Nanobody variants against the phosphopantetheine adenylyltransferase of Massilicoli timonensis

The site on this target posed a problem of charge and shape. One side was a helix crowded with acidic side chains, which repel acidic groups and leave a plain greasy surface poorly matched. Beside it ran a strand with small polar side chains and exposed backbone, where a binder had to fit closely. The target, pantetheine-phosphate adenylyltransferase, catalyzes a late step in coenzyme A synthesis. The binder was a nanobody, numbered sequentially along its chain. Both the structures and the outcomes below were computed from predicted models of the interface; none was measured.

Target sequence: MIVYPGTFDPITKGHMELIARAAAQFQEVVVLVMENPAKTCLFSVEERIEMIDHAISGFPNVRVTSGSGLAVQAVQQLGATMMLRGLRSAADFALEETLARNNAHLAPQVETIWMLANAETAFISSSAVKEVLHCGGKIDGYVDAHVKAKLLEKNAHQRI
Starting nanobody: QVQLQESGGGLVQAGGSLRLSCAASGNLDRIYAMGWYRQAPGKEREFVASIPWFGRTIYADSVKGRFTISRDNAKNTVYLQMNSLKPEDTAVYYCAVSRTTSLVRASYVDYWGQGTQVTVSS

Co-folded model of the target and the binder:
């Protein structure tokens, strides 16, 4: 079992590319939606779980849950010893190295496993999706159709 | 900890119907799926149906079109309407819950009910 923690606000094609590859390599994958009260999210935890569950419907060894507090401790509470993180660039590595060293101190039994994003999806992030949508751009290349519908619905409710 | 209370099992003629219910109580924080497994004599427990808090209802192929899972969120109760019952449906039916969105594997189940017997006579 490997756990993939993140905010997923929302889940993107970049996330799904990593989830699909992890599902092929590991017996079980748990996508862990992190609750962070200090962070302003576009979607509720429940909405984020729904969109991820829809996106993973083709993967019988992939499931979704939520957790709060430190991600590495939530991973540990799930009974996992492996935590997946994605790397899109060298800039990501600098941050992820610091996080991995802190997580190793906090939970020595949990190993951080990095997966390099494919070049075709490396430009995709939840922040990029939201910025492109805010500026009136097309988001079809960033998210699946279900997530697109949820984004357009949320944007219409917040913009008149 | 979560407590599961099943009801509605019994003896029924082939072609008949039964409705199972399962009420959940206790610490229901992060319960994201409820559903049903069954175990026939001499067989392993098998998935029957699940309904997540969010997302899609899932059925085993052997029960599609005959069984319908539903829930009452106010009562934290899940129901299994079993129509067109066959002798092959004879089993102990177990309520199951997960703190994740999937119940498609028995290893994903966090809490089991005590089971209720369903017997379908020919």
């Amino acid at each position: 079992m490997i756990v993939y923690p993140g905010t997923f606000d929302p889940i993107t094609k970049g996330h799904m590319e990593l989830i699909a590859r992890a599902a092929a390599q590991f017996q079980e994958v748990v996508v862990l939606v992190m609750e962070n009260p200090a962070k302003t999210c576009l979607f509720s935890v429940e909405e984020r779980i729904e969109m991820i569950d829809h996106a993973i419907s083709g993967f019988p060894n992939v499931r979704v849950t939520s957790g709060s507090g430190l991600a590495v401790q939530a991973v540990q509470q799930l009974g996992a010893t492996m935590m997946l993180r994605g790397l899109r660039s060298a800039a990501d590595f600098a941050l992820e190295e610091t996080l991995a060293r802190n997580n190793a101190h906090l939970a020595p039994q949990v190993e951080t496993i990095w997966m390099l994003a494919n070049a075709e999806t490396a430009f995709i992030s939840s922040s990029a999706v939201k910025e492109v949508l805010h500026c009136g751009g097309k988001i079809d290349g960033y998210v699946d159709a279900h997530v697109k519908a949820k984004l357009l619905e949320k944007n219409a409710h917040q913009r008149i | 900890q979560v407590q599961l209370q099943e009801s509605g099992g019994g003896l029924v003629q082939a072609g008949g119907s039964l409705r199972l219910s399962c009420a959940a109580s206790g610490n229901l924080d992060r319960i994201y799926a409820m559903g049903w497994y069954r175990q026939a004599p001499g067989k392993e427990r098998e998935f029957v149906a699940s309904i997540p808090w969010f997302g899609r209802t899932i059925y085993a192929d052997s029960v599609k079109g005959r069984f319908t899972i539903s829930r009452d969120n106010a009562k934290n109760t899940v129901y299994l309407q079993m129509n067109s019952l066959k002798p092959e449906d004879t089993a102990v039916y177990y309520c199951a819950v997960s703190r994740t969105t999937s119940l498609v594997r028995a290893s994903y189940v966090d809490y089991w009910g005590q089971g209720t017997q369903v017997t379908v006579s020919s």

In the starting model, CDR1 placed Y32 on the target's I49, T65 and S66, and R30 near E35. F54 in CDR2 lay against the target's E46 and E50. In CDR3, R99 and T101 bonded to the strand, while Y108 reached E28, P60 and R63. This design was the first template.

The first variant combined L to T at position 28 (CDR1), F to Y at position 54 (CDR2) and Y to E at position 108 (CDR3). Note on this set: predicted binding went down sharply, and the template stayed. The model gave no reliable placement for the new side chains, so the loss could not be divided among them. One plausible factor was E108, which put a negative charge where Y108 had packed beside the target's E28.

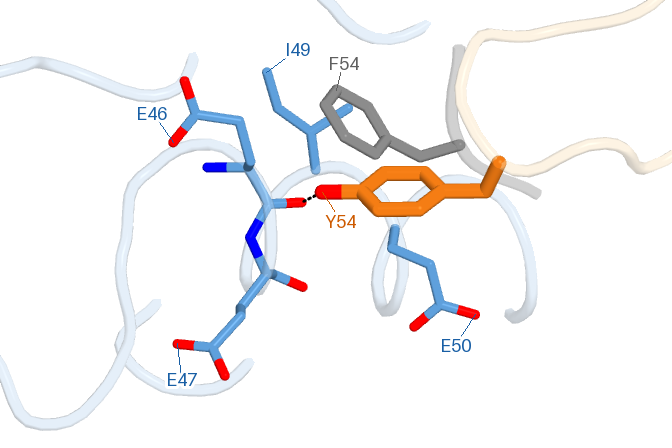
F to Y at position 54, with the old side chain gray, the new one orange and the target's residues, including E46, I49 and E50, blue. Dashes in these pictures mark polar contacts in a single prediction; a bond that most other predictions lack is treated as absent in the text.

The next variant carried one edit, T to Y at position 101 in CDR3. T101Y on the target: a probable impairment, and a large one, so the template stayed. T101 had hydrogen-bonded to the target's D53, packed on D53 and V64, and bonded to V64's backbone through both its own backbone and its side chain. Y101 had no dependable modelled position. Its bulk probably did not suit a spot filled by a small side chain.

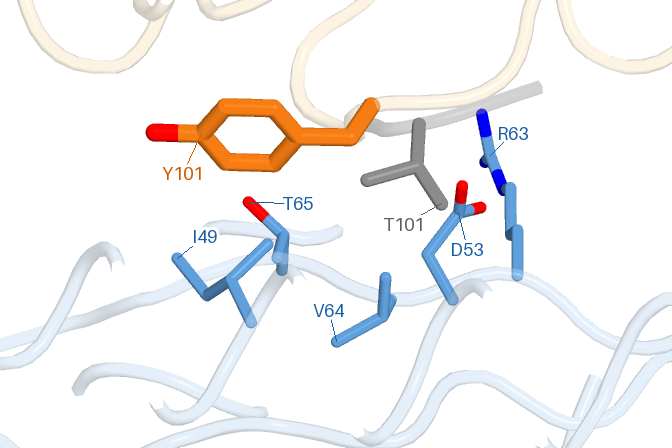
T to Y at position 101, shown with the target's D53, R63, V64 and T65.

Three edits followed: L to T at position 28, W to F at position 53 and F to Y at position 54, the last two in CDR2. The short version: likely better binding, by a clear margin, and this variant became the template. Neither L28 nor T28 held a steady contact. W53 had held none either, but F53 packed on the target's E46 and I49. Y54 packed on E50 and D53 and hydrogen-bonded to D53, whereas F54 had only packed on E46 and E50. The added hydroxyl probably suited this acidic surface, though the edits were not separated.

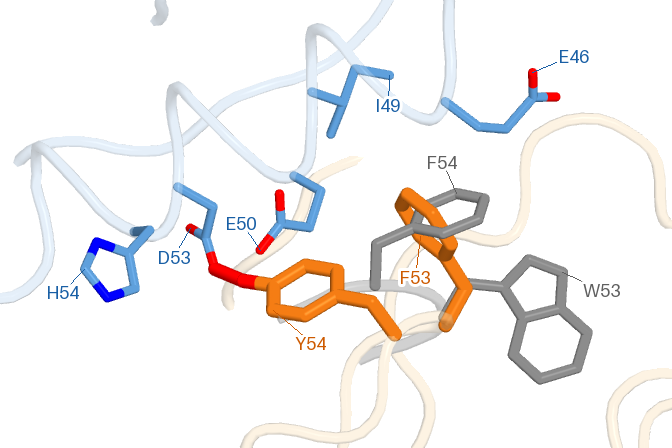
W to F at position 53 and F to Y at position 54, shown with the target's E46, I49, E50 and D53.

The next set was D to E at position 29 (CDR1), I to N at position 58 (CDR2) and Y to W at position 108. The consequence for complex formation was a large predicted loss, and the template stayed. Positions 29 and 58 had no steady contact before or after. W108 hydrogen-bonded to the target's E28 and packed on N61 and R63, but Y54 lost its contacts with D53. That loss may have contributed; the contacts did not show which edit was responsible.

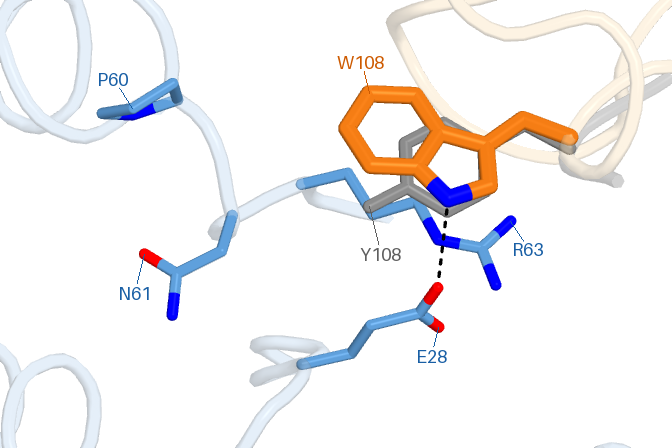
Y to W at position 108, shown with the target's E28, P60, N61 and R63.

Y to F at position 32 in CDR1 was tried alone. Note on Y32F: binding was predicted to go down sharply, and the template stayed. Y32 had packed on the target's I49, T65 and S66 and hydrogen-bonded to S66, while F32 could not be placed reliably. As the edit removed only a hydroxyl, the lost polar contact was the likeliest reason.

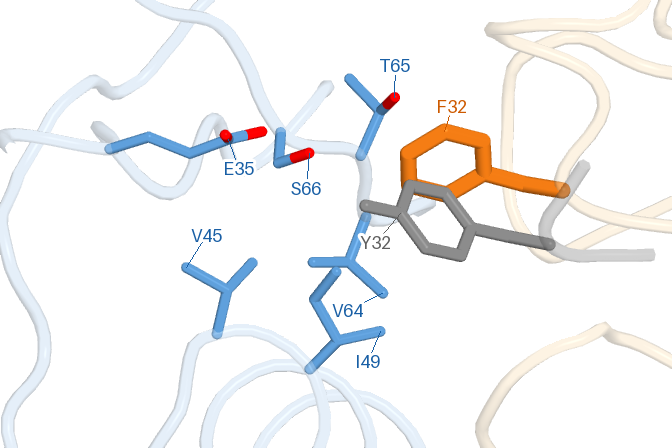
Y to F at position 32, shown with the target's I49, V64, T65 and S66.

P to S at position 52 in CDR2 was also a single edit. P52S on the target: a probable improvement, clear in size, and it was carried into the template. P52 had made only slight contact with the target's D53, and S52 made none that lasted. R56 gained packing on S57, but the contacts explained little of the gain.

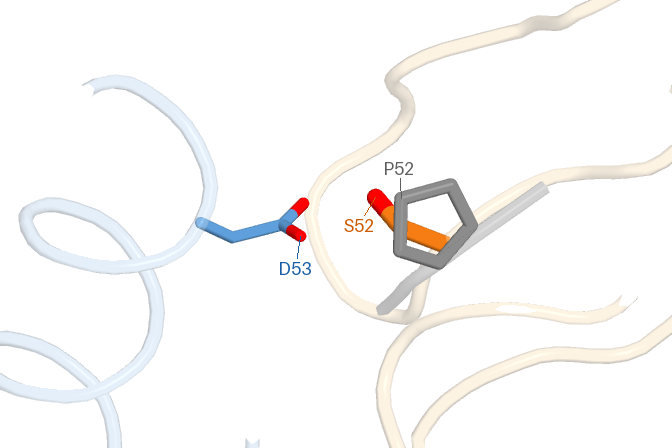
P to S at position 52, shown with the target's D53.

The next variant joined R to Y at position 56 (CDR2), R to E at position 99 (CDR3) and Y to W at position 108. The short version: likely much worse binding, with the template unchanged. R56 had formed a salt bridge with the target's D53; Y56 instead hydrogen-bonded to E50 and packed on D53 and H54. E99 kept the backbone hydrogen bond to T65. W108 bonded to E28 but gave up the bond to P60's backbone. Removing two positive charges and adding a negative one near an acidic helix was a plausible cause, though the edits' shares were unknown.

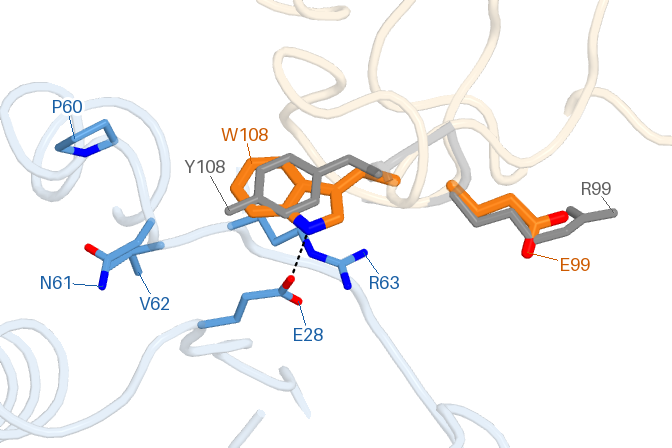
R to E at position 99 and Y to W at position 108, shown with the target's E28, P60, N61 and R63.

R to Q at position 99, S to A at position 107 and Y to I at position 108, all in CDR3, came together. Their consequence for complex formation was a large predicted loss, and the template stayed. Q99 kept the backbone bond to the target's T65, and A107 lost only faint contacts. I108 packed on R63 alone, without Y108's packing on E28 or its bond to P60's backbone. Isoleucine's lack of a polar group may have mattered, but the edits were not tested apart.

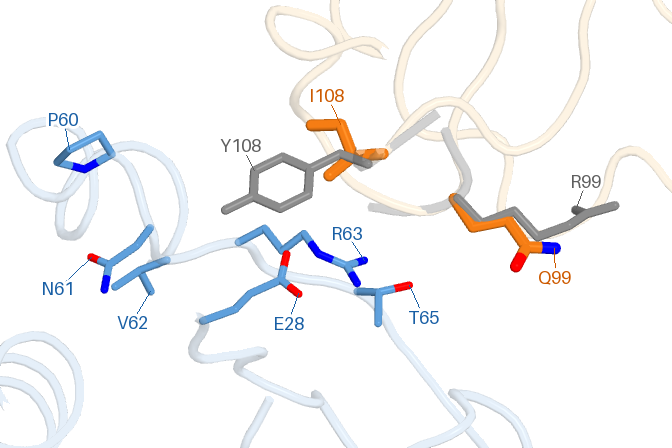
R to Q at position 99 and Y to I at position 108, shown with the target's E28, P60, R63 and T65.

The following variant had S to L at position 52, I to N at position 58 and Y to W at position 108. Note on this set: predicted binding went up clearly, and it became the template. L52 made slight contact with the target's D53, and N58 made none. W108 packed on E28 and R63 and gained a hydrogen bond to E28, while losing the one to P60's backbone. That polar contact with an acidic residue may have helped, but no single edit could be credited.

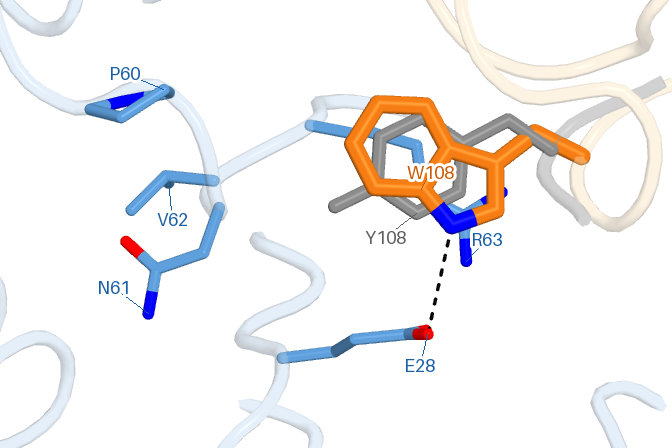
Y to W at position 108, shown with the target's E28, P60, N61 and R63.

Y to K at position 32, R to K at position 99 and T to W at position 101 were then combined. On the target, this was a probable impairment, again large, and the template stayed. None of the three new side chains had a trustworthy modelled position, so the contacts of Y32, R99 and T101 could not be traced to replacements. The bulk of W101 was one likely problem, in line with the earlier T101Y result.

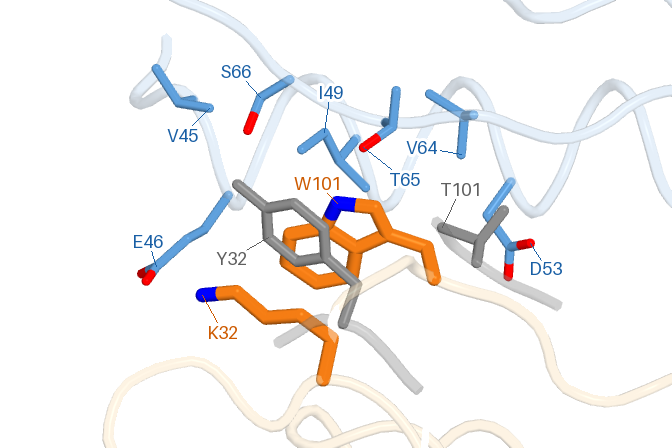
Y to K at position 32 and T to W at position 101, shown with the target's I49, D53, V64 and S66.

Another variant held Y to V at position 32, Y to L at position 54 and R to Q at position 56. The short version: likely much worse binding, and no change of template. V32 packed only on the target's I49, L54 packed on E46 and E50 without a hydrogen bond, and Q56 lost the salt bridge with D53. New hydrogen bonds from R30 to S68 and T100 to R63 did not offset this. The shared loss of polar and charged partners was a reasonable explanation for the set.

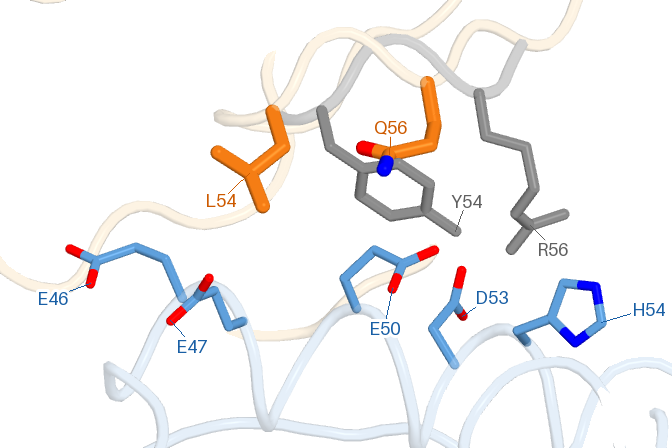
Y to L at position 54 and R to Q at position 56, shown with the target's E46, E50, D53 and H54.

Y to A at position 32, R to N at position 99 and S to E at position 102 (CDR3) followed. Their consequence for complex formation was a large predicted loss, and the template stayed. A32 had no steady contact, while N99 kept the backbone bond to the target's T65. E102 still packed on R63 but sat near D53, where like charges would probably repel. R30 gained bonds to S66 and S68, without rescuing the variant.

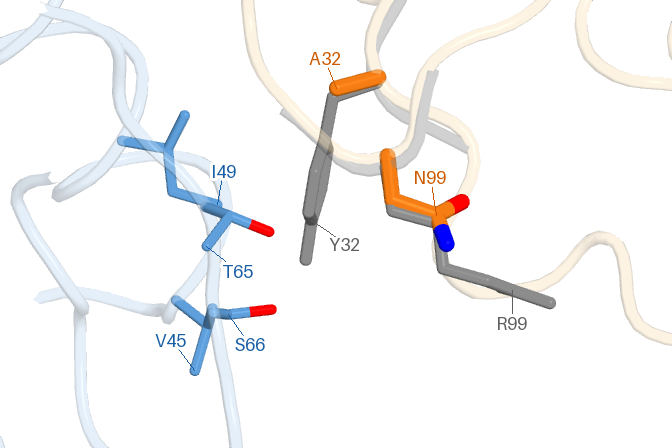
Y to A at position 32 and R to N at position 99, shown with the target's I49, T65 and S66.

R to K at position 30 in CDR1 was tested alone. Note on R30K: predicted binding stayed put, and the edit was not carried forward. R30 had touched the target's E35, S66 and G67 lightly; K30 formed a salt bridge with E35. Both side chains are positively charged, which probably explains the similar result.

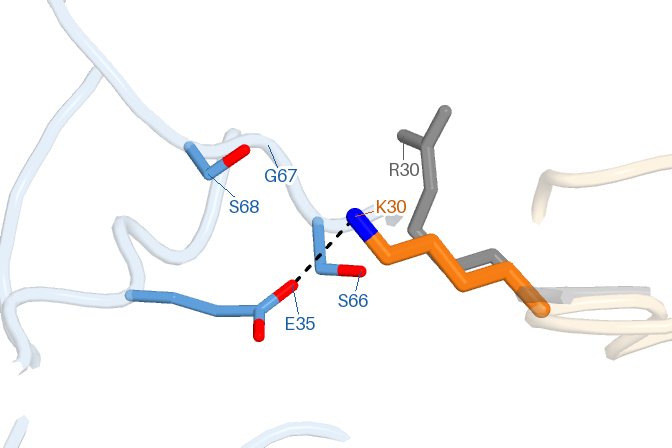
R to K at position 30, shown with the target's E35, S66, G67 and S68.

The next set was Y to R at position 54, T to Y at position 101 and S to T at position 102. On the target, it was a probable impairment, a large one, and the template stayed. No new side chain could be placed with confidence. T101Y had already done badly alone in the starting design, so its bulk was a likely contributor; the other two edits could not be judged.

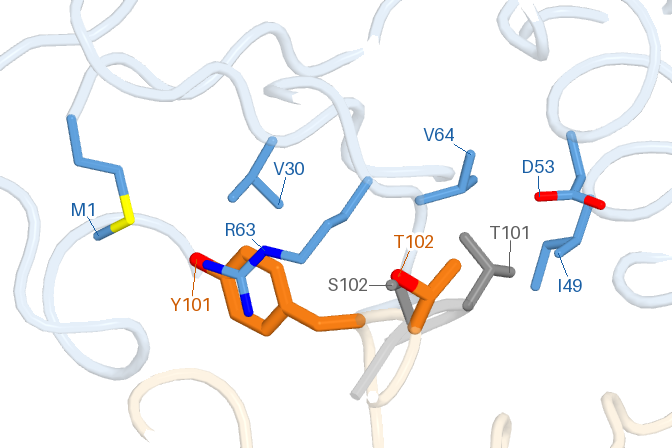
T to Y at position 101 and S to T at position 102, with the variant laid onto the earlier design's pose, beside the target's D53, R63 and V64.

R to I at position 99 was a single edit. The short version for R99I: likely much worse binding, so the template stayed. R99's steady contact was a backbone hydrogen bond to the target's T65, and I99 had no reliable placement. A backbone bond does not explain why the side chain mattered; loss of positive charge near an acidic surface was only a possible reason.

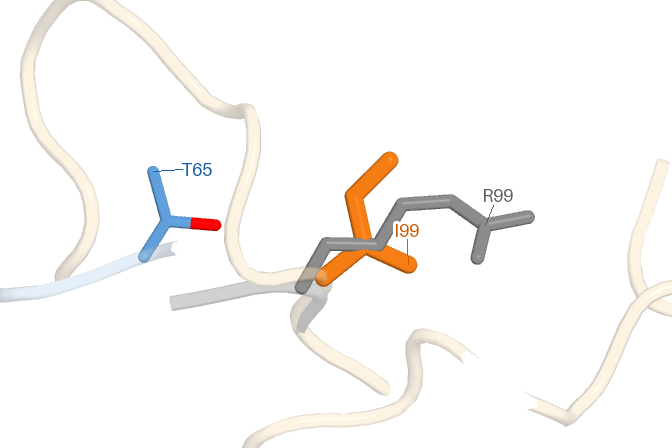
R to I at position 99, with the variant laid onto the earlier design's pose, beside the target's T65.

The best design overall was therefore the variant with L52, N58 and W108, which also kept T28, F53 and Y54. It was predicted to bind far better than the starting nanobody.

Best design: QVQLQESGGGLVQAGGSLRLSCAASGNTDRIYAMGWYRQAPGKEREFVASILFYGRTNYADSVKGRFTISRDNAKNTVYLQMNSLKPEDTAVYYCAVSRTTSLVRASWVDYWGQGTQVTVSS

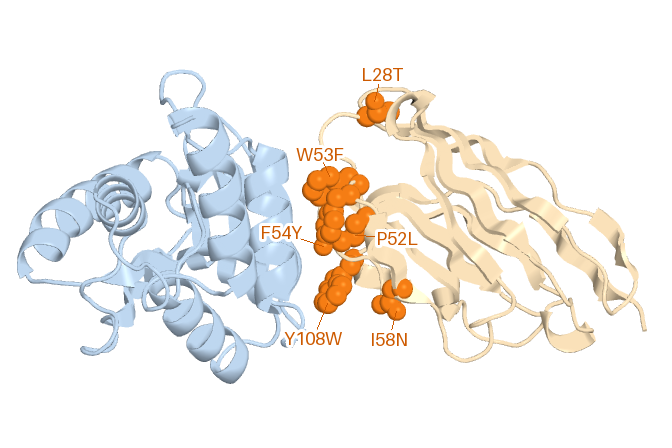
The whole final complex, with the target pale blue, the binder pale orange and the side chains that differ from the start shown as orange spheres.

For this target, the predictions favor a binder that meets the acidic helix with polar or positive groups and the strand with a close fit. The clearest evidence comes from single edits: keep Y32, whose hydroxyl appears to matter, keep T101 small and hydrogen-bonding, and keep R99, even though its contacts do not explain its importance. Position 30 accepts either R or K. In CDR2, F53, Y54 and R56 give a favorable combination of packing, a hydrogen bond and a salt bridge, although replacements at 54 and 56 were never tested alone. Position 108 seems to suit an aromatic side chain that can also hydrogen-bond; W appeared in both better and worse sets, so its own effect remains open. Position 52 tolerated change, for reasons the contacts leave unclear. The predictions advise against bulky aromatics at 101 and give reason for caution about new acidic side chains at 99, 102 and 108, which appeared only in sets that fared much worse.